# A minibinder against a gammaproteobacterial Nudix hydroxylase

The starting design was a 68-residue minibinder that laid its first strand alongside a strand near the end of the target chain, with its first helix resting beside the pair. The target was a Nudix hydroxylase from Gammaproteobacteria. All structures and outcomes here were computed, not measured.

Target sequence: MKEFHRQAAVLLALSDRPKGQEEILLTLRAVHLSSHSGEVAFPGGKWEPGDPDLYATALREAEEEVGLVPQVFSFLGELQPSYTRQGTRVTPYVGRIPADVDLAPNPSELDELFWFPLAELVADKRVRTDVFEWRGEEYWSPAYRYAGHIIWGFTARVLVEFLARFYGIELGREHSAPEIRFRPK

Starting binder: DPFDDVVEAAMDGLFEGQEVEISIKNLEIKVDLIKDGKKGRLKIKIIKPSKAAYRLVRMLNKRLRELQ

This is the structural model for those sequences.
């Protein structure tokens, strides 16, 4: 039996709406997990013994968090594993779900579900570009404001890779929005 | 205001003990938080001066006062 200690998995779930109207399911983590800024994330969580692989982890966590029945998730592919700021290795799994799917947000896990339009990502209406150092290398990601939420950090990095790999659209670091660079002291 | 979001991000980084550098086409500043007891002040170096840079400086200082 394979084990995936200190690893996590997330679902990037696209609604099956008509072309140009697709949406990405996102969550707002529960209030006590954020200091009033809200933490926007894909459904998902950490691997646990009993999960046969990380895909099973993502489906189990999504069902617990948002009530998504695993059978309605039509797998399309996976994105590259990458690391959160806390060092957790996360593997994103991409698939489609019915636009009219029944979802049941779990209030012990999250405050809100919302749909982020793919068109907003394609238009690249970022409010800033964040630049970080990680293990001696420089990384960047956009930040998006949508419907009172801020999408940034790891979640935004996954969205950038998703757009490139599934739609062939490359978002660049350069933009008219301000760039903010963070350096350890 | 396009500076609102970058000001919030800067405060988050500064309170986490990071130095931040904010840049756009004709604006560049470097910001550090200097703590003296329970209150802090910003040490700001304006690398590319402009009206926008001075406005950003005022916004940063105002936001720090609000958080303290």
């Amino acid at each position: 039996m394979k084990e995936f200690h200190r690893q996590a998995a997330v679902l990037l779930a696209l609604s099956d709406r008509p072309k140009g109207q697709e949406e990405i399911l996102l969550t707002l983590r529960a209030v006590h997990l954020s200091s009033h800024s809200g933490e926007v994330a894909f459904p998902g969580g950490k691997w646990e013994p009993g999960d046969p692989d990380l895909y099973a982890t993502a489906l189990r966590e999504a069902e617990e968090e948002v009530g998504l029945v695993p059978q309605v998730f039509s797998f399309l592919g996976e994105l590259q594993p990458s690391y959160t700021r806390q060092g957790t290795r996360v593997t994103p799994y991409v698939g489609r779900i019915p636009a009219d799917v029944d979802l049941a947000p779990n209030p012990s896990e999250l405050d809100e579900l919302f749909w982020f339009p793919l068109a907003e990502l394609v238009a690249d209406k970022r409010v800033r570009t964040d630049v970080f150092e990680w293990r001696g290398e420089e990384y960047w990601s956009p930040a998006y404001r949508y419907a009172g939420h801020i999408i940034w950090g790891f979640t935004a990095r996954v969205l950038v890779e998703f757009l490139a790999r599934f739609y062939g659209i490359e978002l660049g670091r350069e933009h008219s929005a301000p760039e903010i660079r963070f350096r350890p002291k | 205001d396009p500076f609102d979001d970058v000001v919030e991000a800067a405060m988050d980084g500064l309170f986490e003990g990071q130095e931040v550098e904010i840049s756009i086409k004709n604006l560049e500043i470097k910001v550090d938080l200097i703590k003296d007891g329970k209150k802090g002040r910003l040490k700001i170096k304006i690398i590319k001066p402009s009206k926008a840079a001075y406005r950003l400086v005022r916004m940063l200082n105002k936001r720090l006062r609000e958080l303290q």

Binder residues Glu19, Glu21 and Ser23 made backbone hydrogen bonds with target Arg183, Arg181 and Glu179, respectively. The binder's Phe3, Val6, Val20, Ile22 and Ile24 covered a nonpolar track formed by target Pro178, Ile180 and Phe182. Around it, binder Asp5, Glu16, Glu21 and Asp32 formed salt bridges with target Arg145, Arg85, Arg183 and Lys185. Each trial modified the best design so far, called the reference.

## The paired strand and neighbouring helix

In trial 1, with Val6→Arg/Gly17→Tyr/Glu19→Asp in place, predicted binding was much weaker than for the reference. No reliable complex emerged. Binder Val6 had rested on target Pro178 and Ile180, plausibly a poor setting for a long, charged arginine, but its replacement was not tested alone.

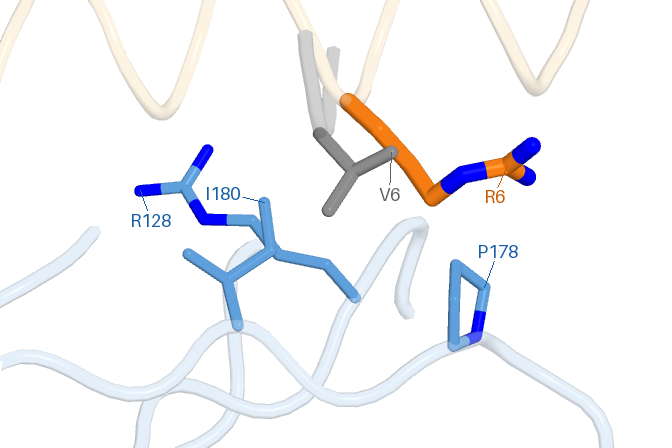
Val6→Arg near target Arg128, Pro178 and Ile180, with the old side chain gray, the new one orange and target residues blue. In every panel, a dashed line is a polar contact in that particular model; the text goes by what most predictions agree on, which may be fewer bonds.

In trial 2, Glu19→Asp alone left the modelled interaction essentially undisturbed. The shorter acid kept the backbone bond to target Arg183 and the contact with Lys185, so it was unlikely to explain the previous loss by itself. It was not retained.

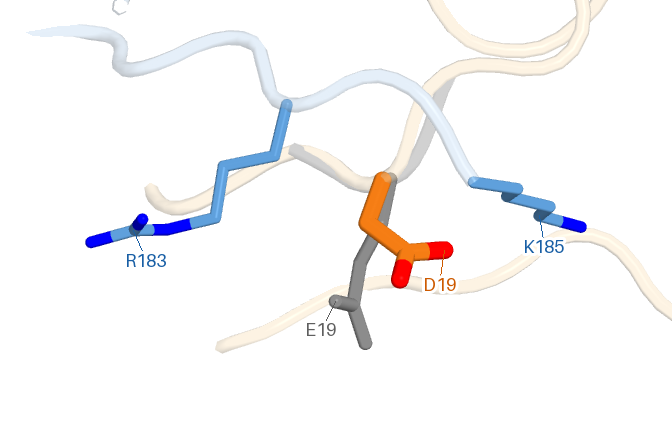
Glu19→Asp beside target Arg183 and Lys185.

For the Val6→Ala/Gln18→Tyr/Glu21→Lys variant of trial 3, expected binding was far weaker than the reference's. The binder could not be placed with confidence. Alanine offered less nonpolar surface, and lysine reversed the charge that had paired with target Arg183, but neither effect could be separated from that of the tyrosine.

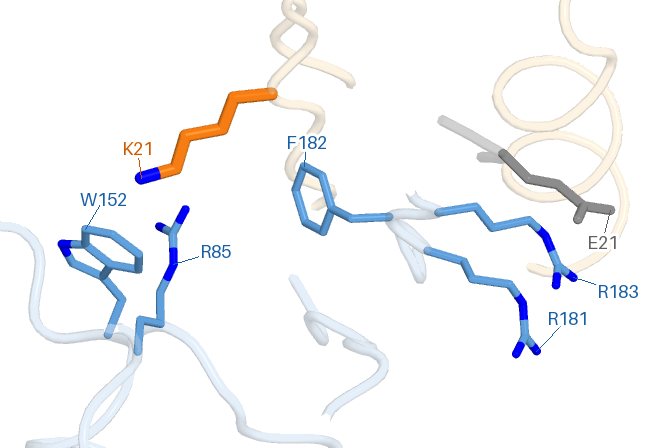
Glu21→Lys laid onto the earlier design's pose, with target residues including Arg181, Phe182 and Arg183.

With Ser23→Lys in place in trial 4, predicted binding stayed about level. The bond to target Glu179 survived, as a main-chain bond often can when the side chain changes. Binder Phe3 lost its packing against target Pro178, as did binder Val6 against Ile180, and the reference stood.

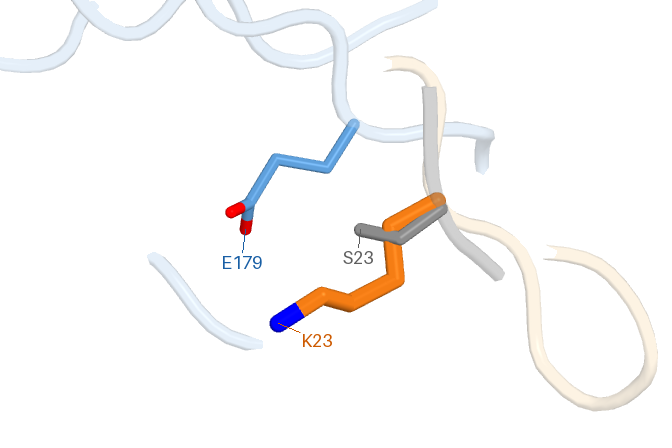
Ser23→Lys beside target Glu179.

In trial 5, computed binding with Gln18→Tyr worsened sharply. Glutamine had lain against target Phe182 and Arg183, whereas the variant had no dependable placement, perhaps because the rigid ring fitted badly there. This replacement alone could therefore have been enough to sink trial 3.

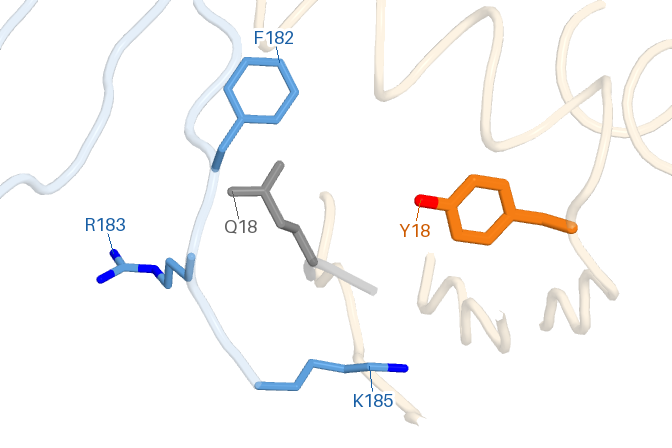
Gln18→Tyr laid onto the earlier design's pose, near target Phe182, Arg183 and Lys185.

Predicted affinity after Glu21→Pro, in trial 6, was greatly reduced. Glutamate had provided a backbone bond to target Arg181 and a salt bridge to Arg183, and now no convincing complex formed. Proline lacks an amide hydrogen and restricts the backbone, which probably disrupted strand pairing.

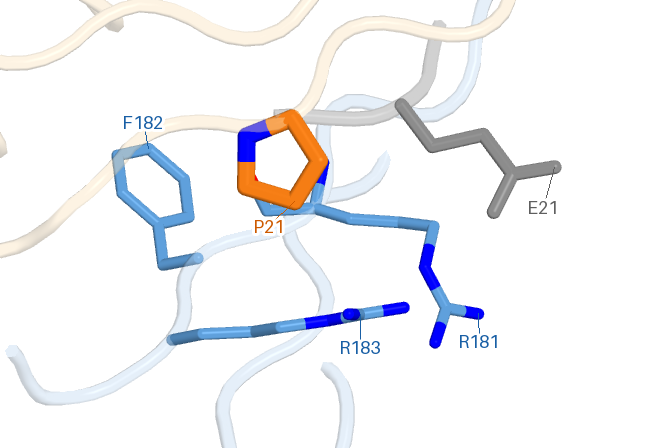
Glu21→Pro opposite target Arg181, Phe182 and Arg183.

In trial 7, with Pro2→Ile/Gln18→Asn/Glu21→Asp in place, predicted binding was much stronger, and this variant became the reference. Binder Asp21 kept the backbone bond and salt bridge while also settling against target Arg181, and binder Glu19 gained packing and a salt bridge with Arg183. Binder Asn18 touched target Arg183 but no longer Phe182, while Ile2, like the proline, only grazed target Val127 and Pro178. The shorter side chains may have let the strands fit better, although no single replacement could be credited.

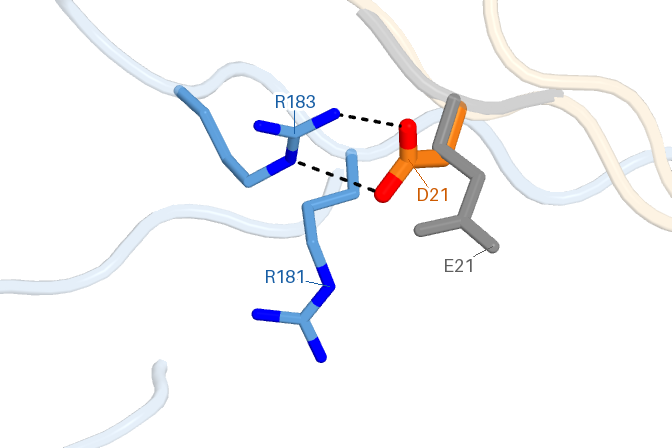
Glu21→Asp beside target Arg181 and Arg183.

In trial 8, Phe3→Tyr/Ala10→Glu/Asp21→Glu severely undermined the modelled interaction. No trustworthy arrangement remained to inspect. Binder Phe3 and Ala10 had lightly touched target Pro178 and Ile180, so added polarity may have been unwelcome there. Restoring Glu21 could have contributed, though the starting design had docked with it.

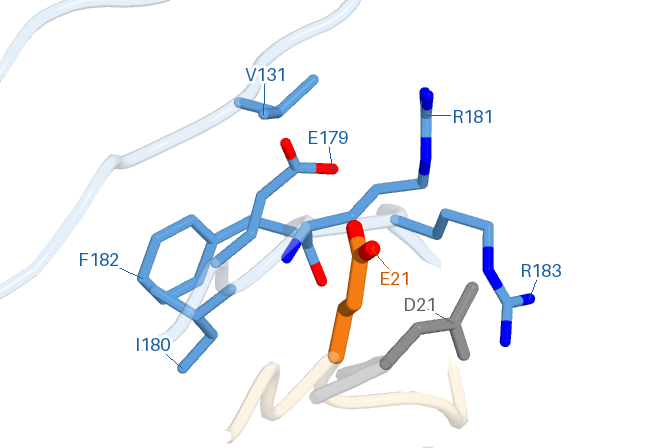
Asp21→Glu laid onto the earlier design's pose, with target Val131 and Glu179 through Arg183.

For the Ile2→Tyr/Ile22→Met/Leu33→Tyr variant of trial 9, expected binding was far below the reference's. Binder Ile22 had sat against target Ile180, and Leu33 had made a backbone hydrogen bond to target Lys185. Losing a strand-favoring isoleucine or adding bulky rings might have mattered, but without a credible complex the cause stayed unresolved.

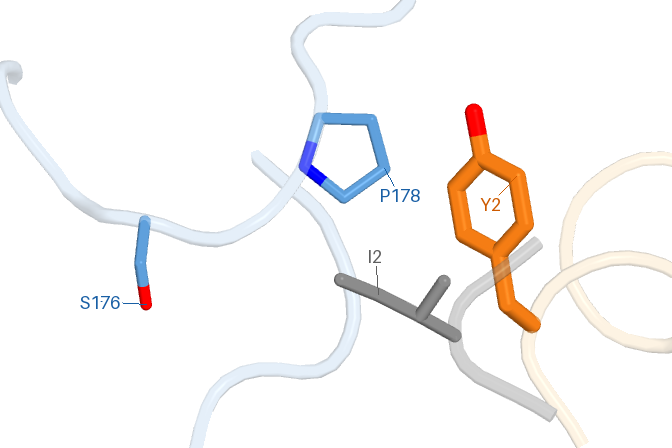
Ile2→Tyr near target Ser176 and Pro178.

With Asp21→Val in place in trial 10, predicted binding stayed roughly level. Valine preserved both the backbone bond and the packing with target Arg181. The salt bridges from binder positions 19 and 21 to Arg183 disappeared, while binder Asp32 gained packing against target Lys185. Charge at position 21 thus seemed dispensable, though the reference kept aspartate.

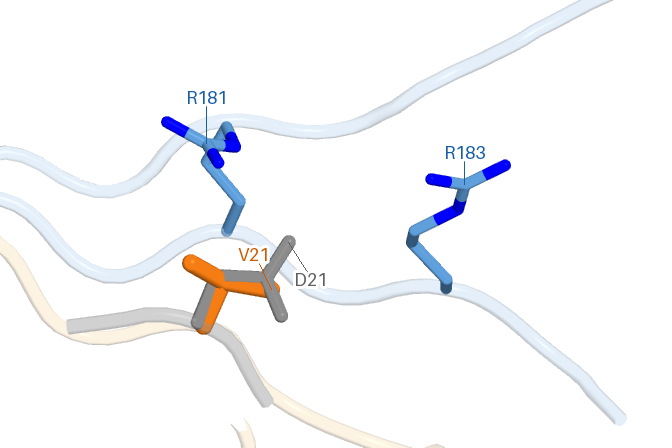
Asp21→Val beside target Arg181 and Arg183.

## The strand's ends and adjoining loops

In trial 11, computed binding with Asn26→Asp improved, and the replacement was carried forward. Neither residue at this binder loop position made lasting contact with the target, so the contacts did not explain the gain. Added negative charge may have suited the arginine-rich site from a distance.

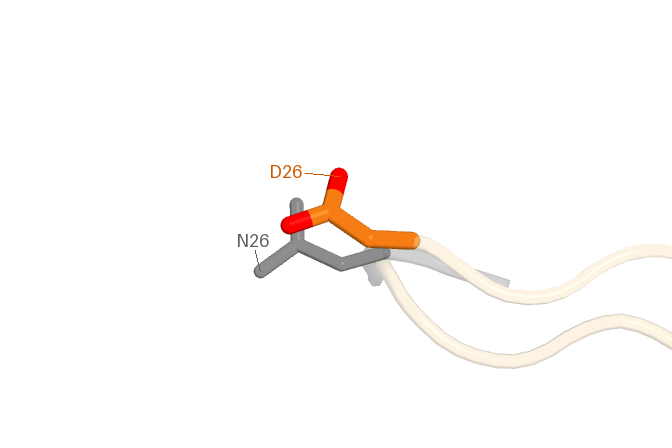
Asn26→Asp, with no target residue close enough to be drawn.

Predicted affinity after Gly13→Ala/Glu19→Gln/Ile24→Ala, in trial 12, was greatly reduced. Binder Ala13 reached target Phe182, but binder Val20 lost that contact. Gln19 still touched target Arg183, though without the salt bridge or backbone bond, and binder Gly17 lost its backbone bond to Lys185. Ala24 retained target Pro178 but not Ala177. Together these changes suggested a loosening at both ends of the strand.

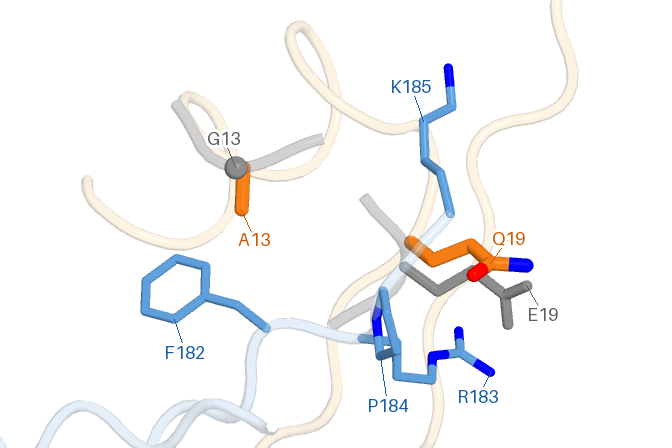
Glu19→Gln and Gly13→Ala with target Phe182, Arg183, Pro184 and Lys185.

In trial 13, with Ile24→Thr in place, predicted binding was stronger, giving a new reference. Threonine stayed against target Pro178 but gave up Ala177, and the backbone bond between binder Gly17 and target Lys185 was lost. These losses did not account for the gain. Possibly a smaller, more polar residue that remained β-branched suited the strand's end.

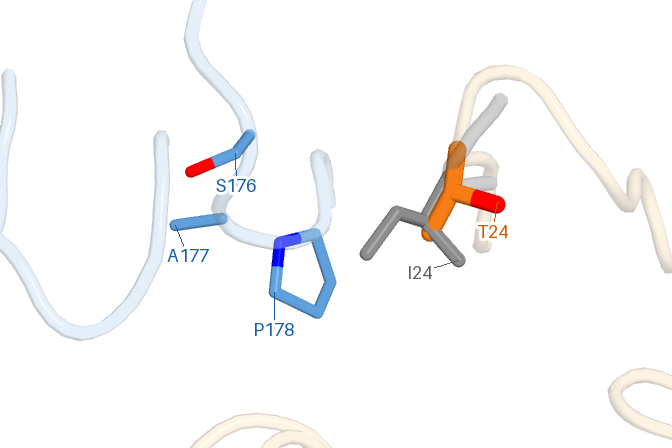
Ile24→Thr near target Ser176, Ala177 and Pro178.

In trial 14, Ile2→Pro/Asn18→Tyr/Gly40→Ala strongly undermined the modelled interaction. The binder's position became uncertain. Its Asn18 had contacted target Arg183, whereas Ile2 was peripheral and Gly40 had no persistent target partner. Tyrosine at position 18 was the leading suspect, given trial 5, but was not isolated here.

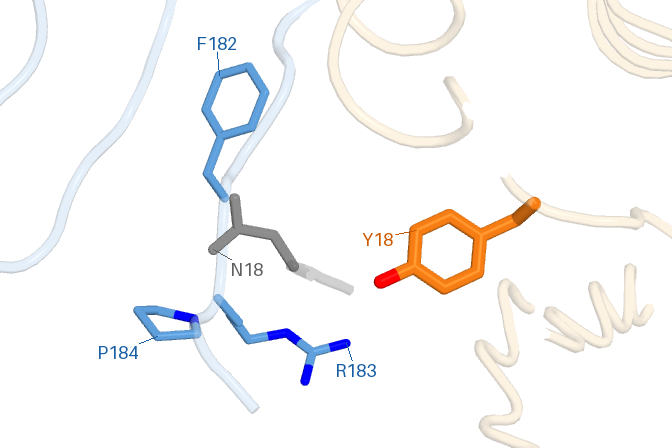
Asn18→Tyr laid onto the earlier design's pose, near target Phe182, Arg183 and Pro184.

## The helix face and the strand's centre

For the Gly13→Tyr variant of trial 15, expected binding was on par with the reference's. The tyrosine lay against target Asp130, Ile180 and Phe182 and hydrogen-bonded to Asp130, while binder Gly17 regained its bond to target Lys185. The helix had room for a ring here, but the extra contacts brought no clear benefit, and glycine stayed.

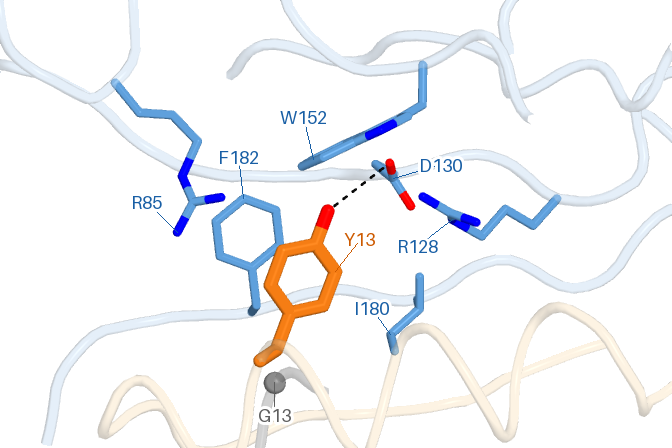
Gly13→Tyr among target Arg85, Arg128, Asp130, Trp152, Ile180 and Phe182.

In trial 16, computed binding with Asp21→Gly held, leaving the reference unchanged. The backbone bond to target Arg181 persisted, although binder positions 19 and 21 again lost their salt bridges to Arg183. New contacts from binder Gly17 and Asp32 to target Lys185, and from Asn18 to target Phe182, may have compensated. Alongside valine and proline, glycine suggested that the backbone mattered most at position 21.

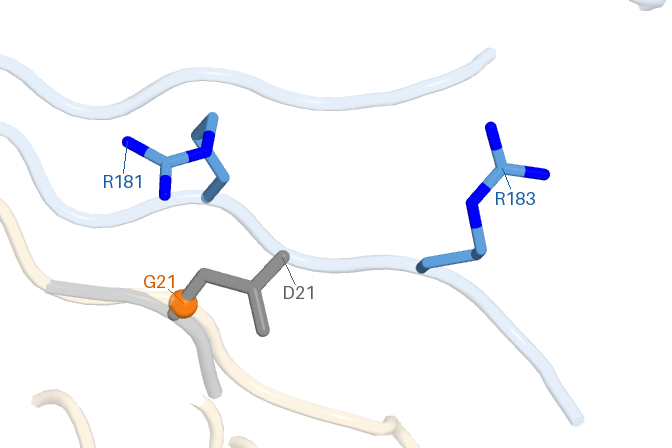
Asp21→Gly beside target Arg181 and Arg183.

Predicted affinity after Ile2→Met/Asp5→Gln/Ala10→Phe, in trial 17, was much reduced. Binder Asp5 had touched target Val127 and formed a salt bridge with Arg145, whereas neutral Gln5 met target Ile150 instead. Phe10 leaned on target Ile180, and Met2 found no steady partner. Binder Phe3 and Val6 left target Pro178, and Ala9 left target Arg128, suggesting that lost charge, added bulk or both had shifted the helix.

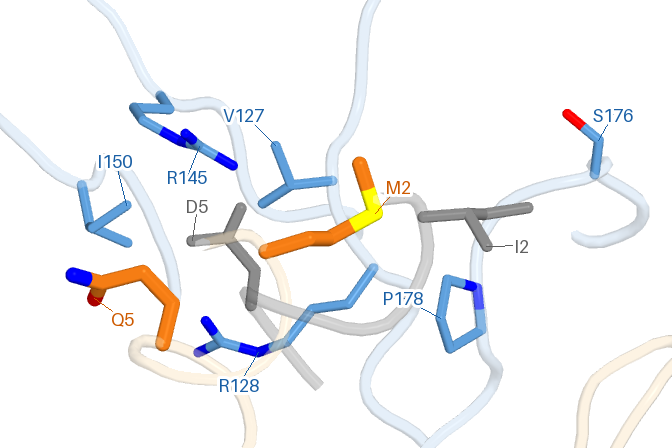
Asp5→Gln and Ile2→Met with target residues including Val127, Arg145, Ile150 and Pro178.

## The whole interface

The best design came from trial 13 and carried Pro2→Ile/Gln18→Asn/Glu21→Asp/Ile24→Thr/Asn26→Asp. Its interface was confidently modelled, and its predicted binding was far stronger than the starting design's.

Final binder: DIFDDVVEAAMDGLFEGNEVDISTKDLEIKVDLIKDGKKGRLKIKIIKPSKAAYRLVRMLNKRLRELQ

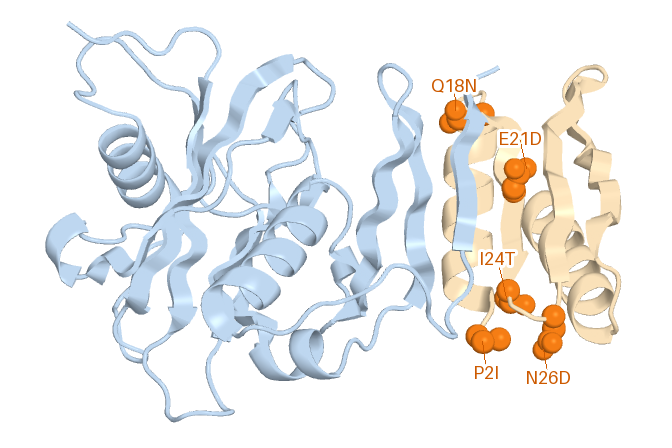
The final complex, with the target pale blue, the binder pale orange and side chains that differ from the start as orange spheres.

The predictions favored a binder strand whose positions 19, 21 and 23 paired through the backbone with target Arg183, Arg181 and Glu179. The best design covered the target's nonpolar track with hydrophobic side chains at binder positions 3, 6, 20 and 22, and met its basic residues with acids at 5, 19, 21 and 32, although the acid at 21 was replaceable. Threonine at 24 and aspartate at 26 were each favored individually, but Ile2, Asn18 and Asp21 only as a group.

The clearest things to avoid, by these predictions, were proline at binder position 21 and tyrosine at 18. Combined replacements also cautioned, less firmly, against placing charges at 6 or 10 and against removing the acids at 5 or 19.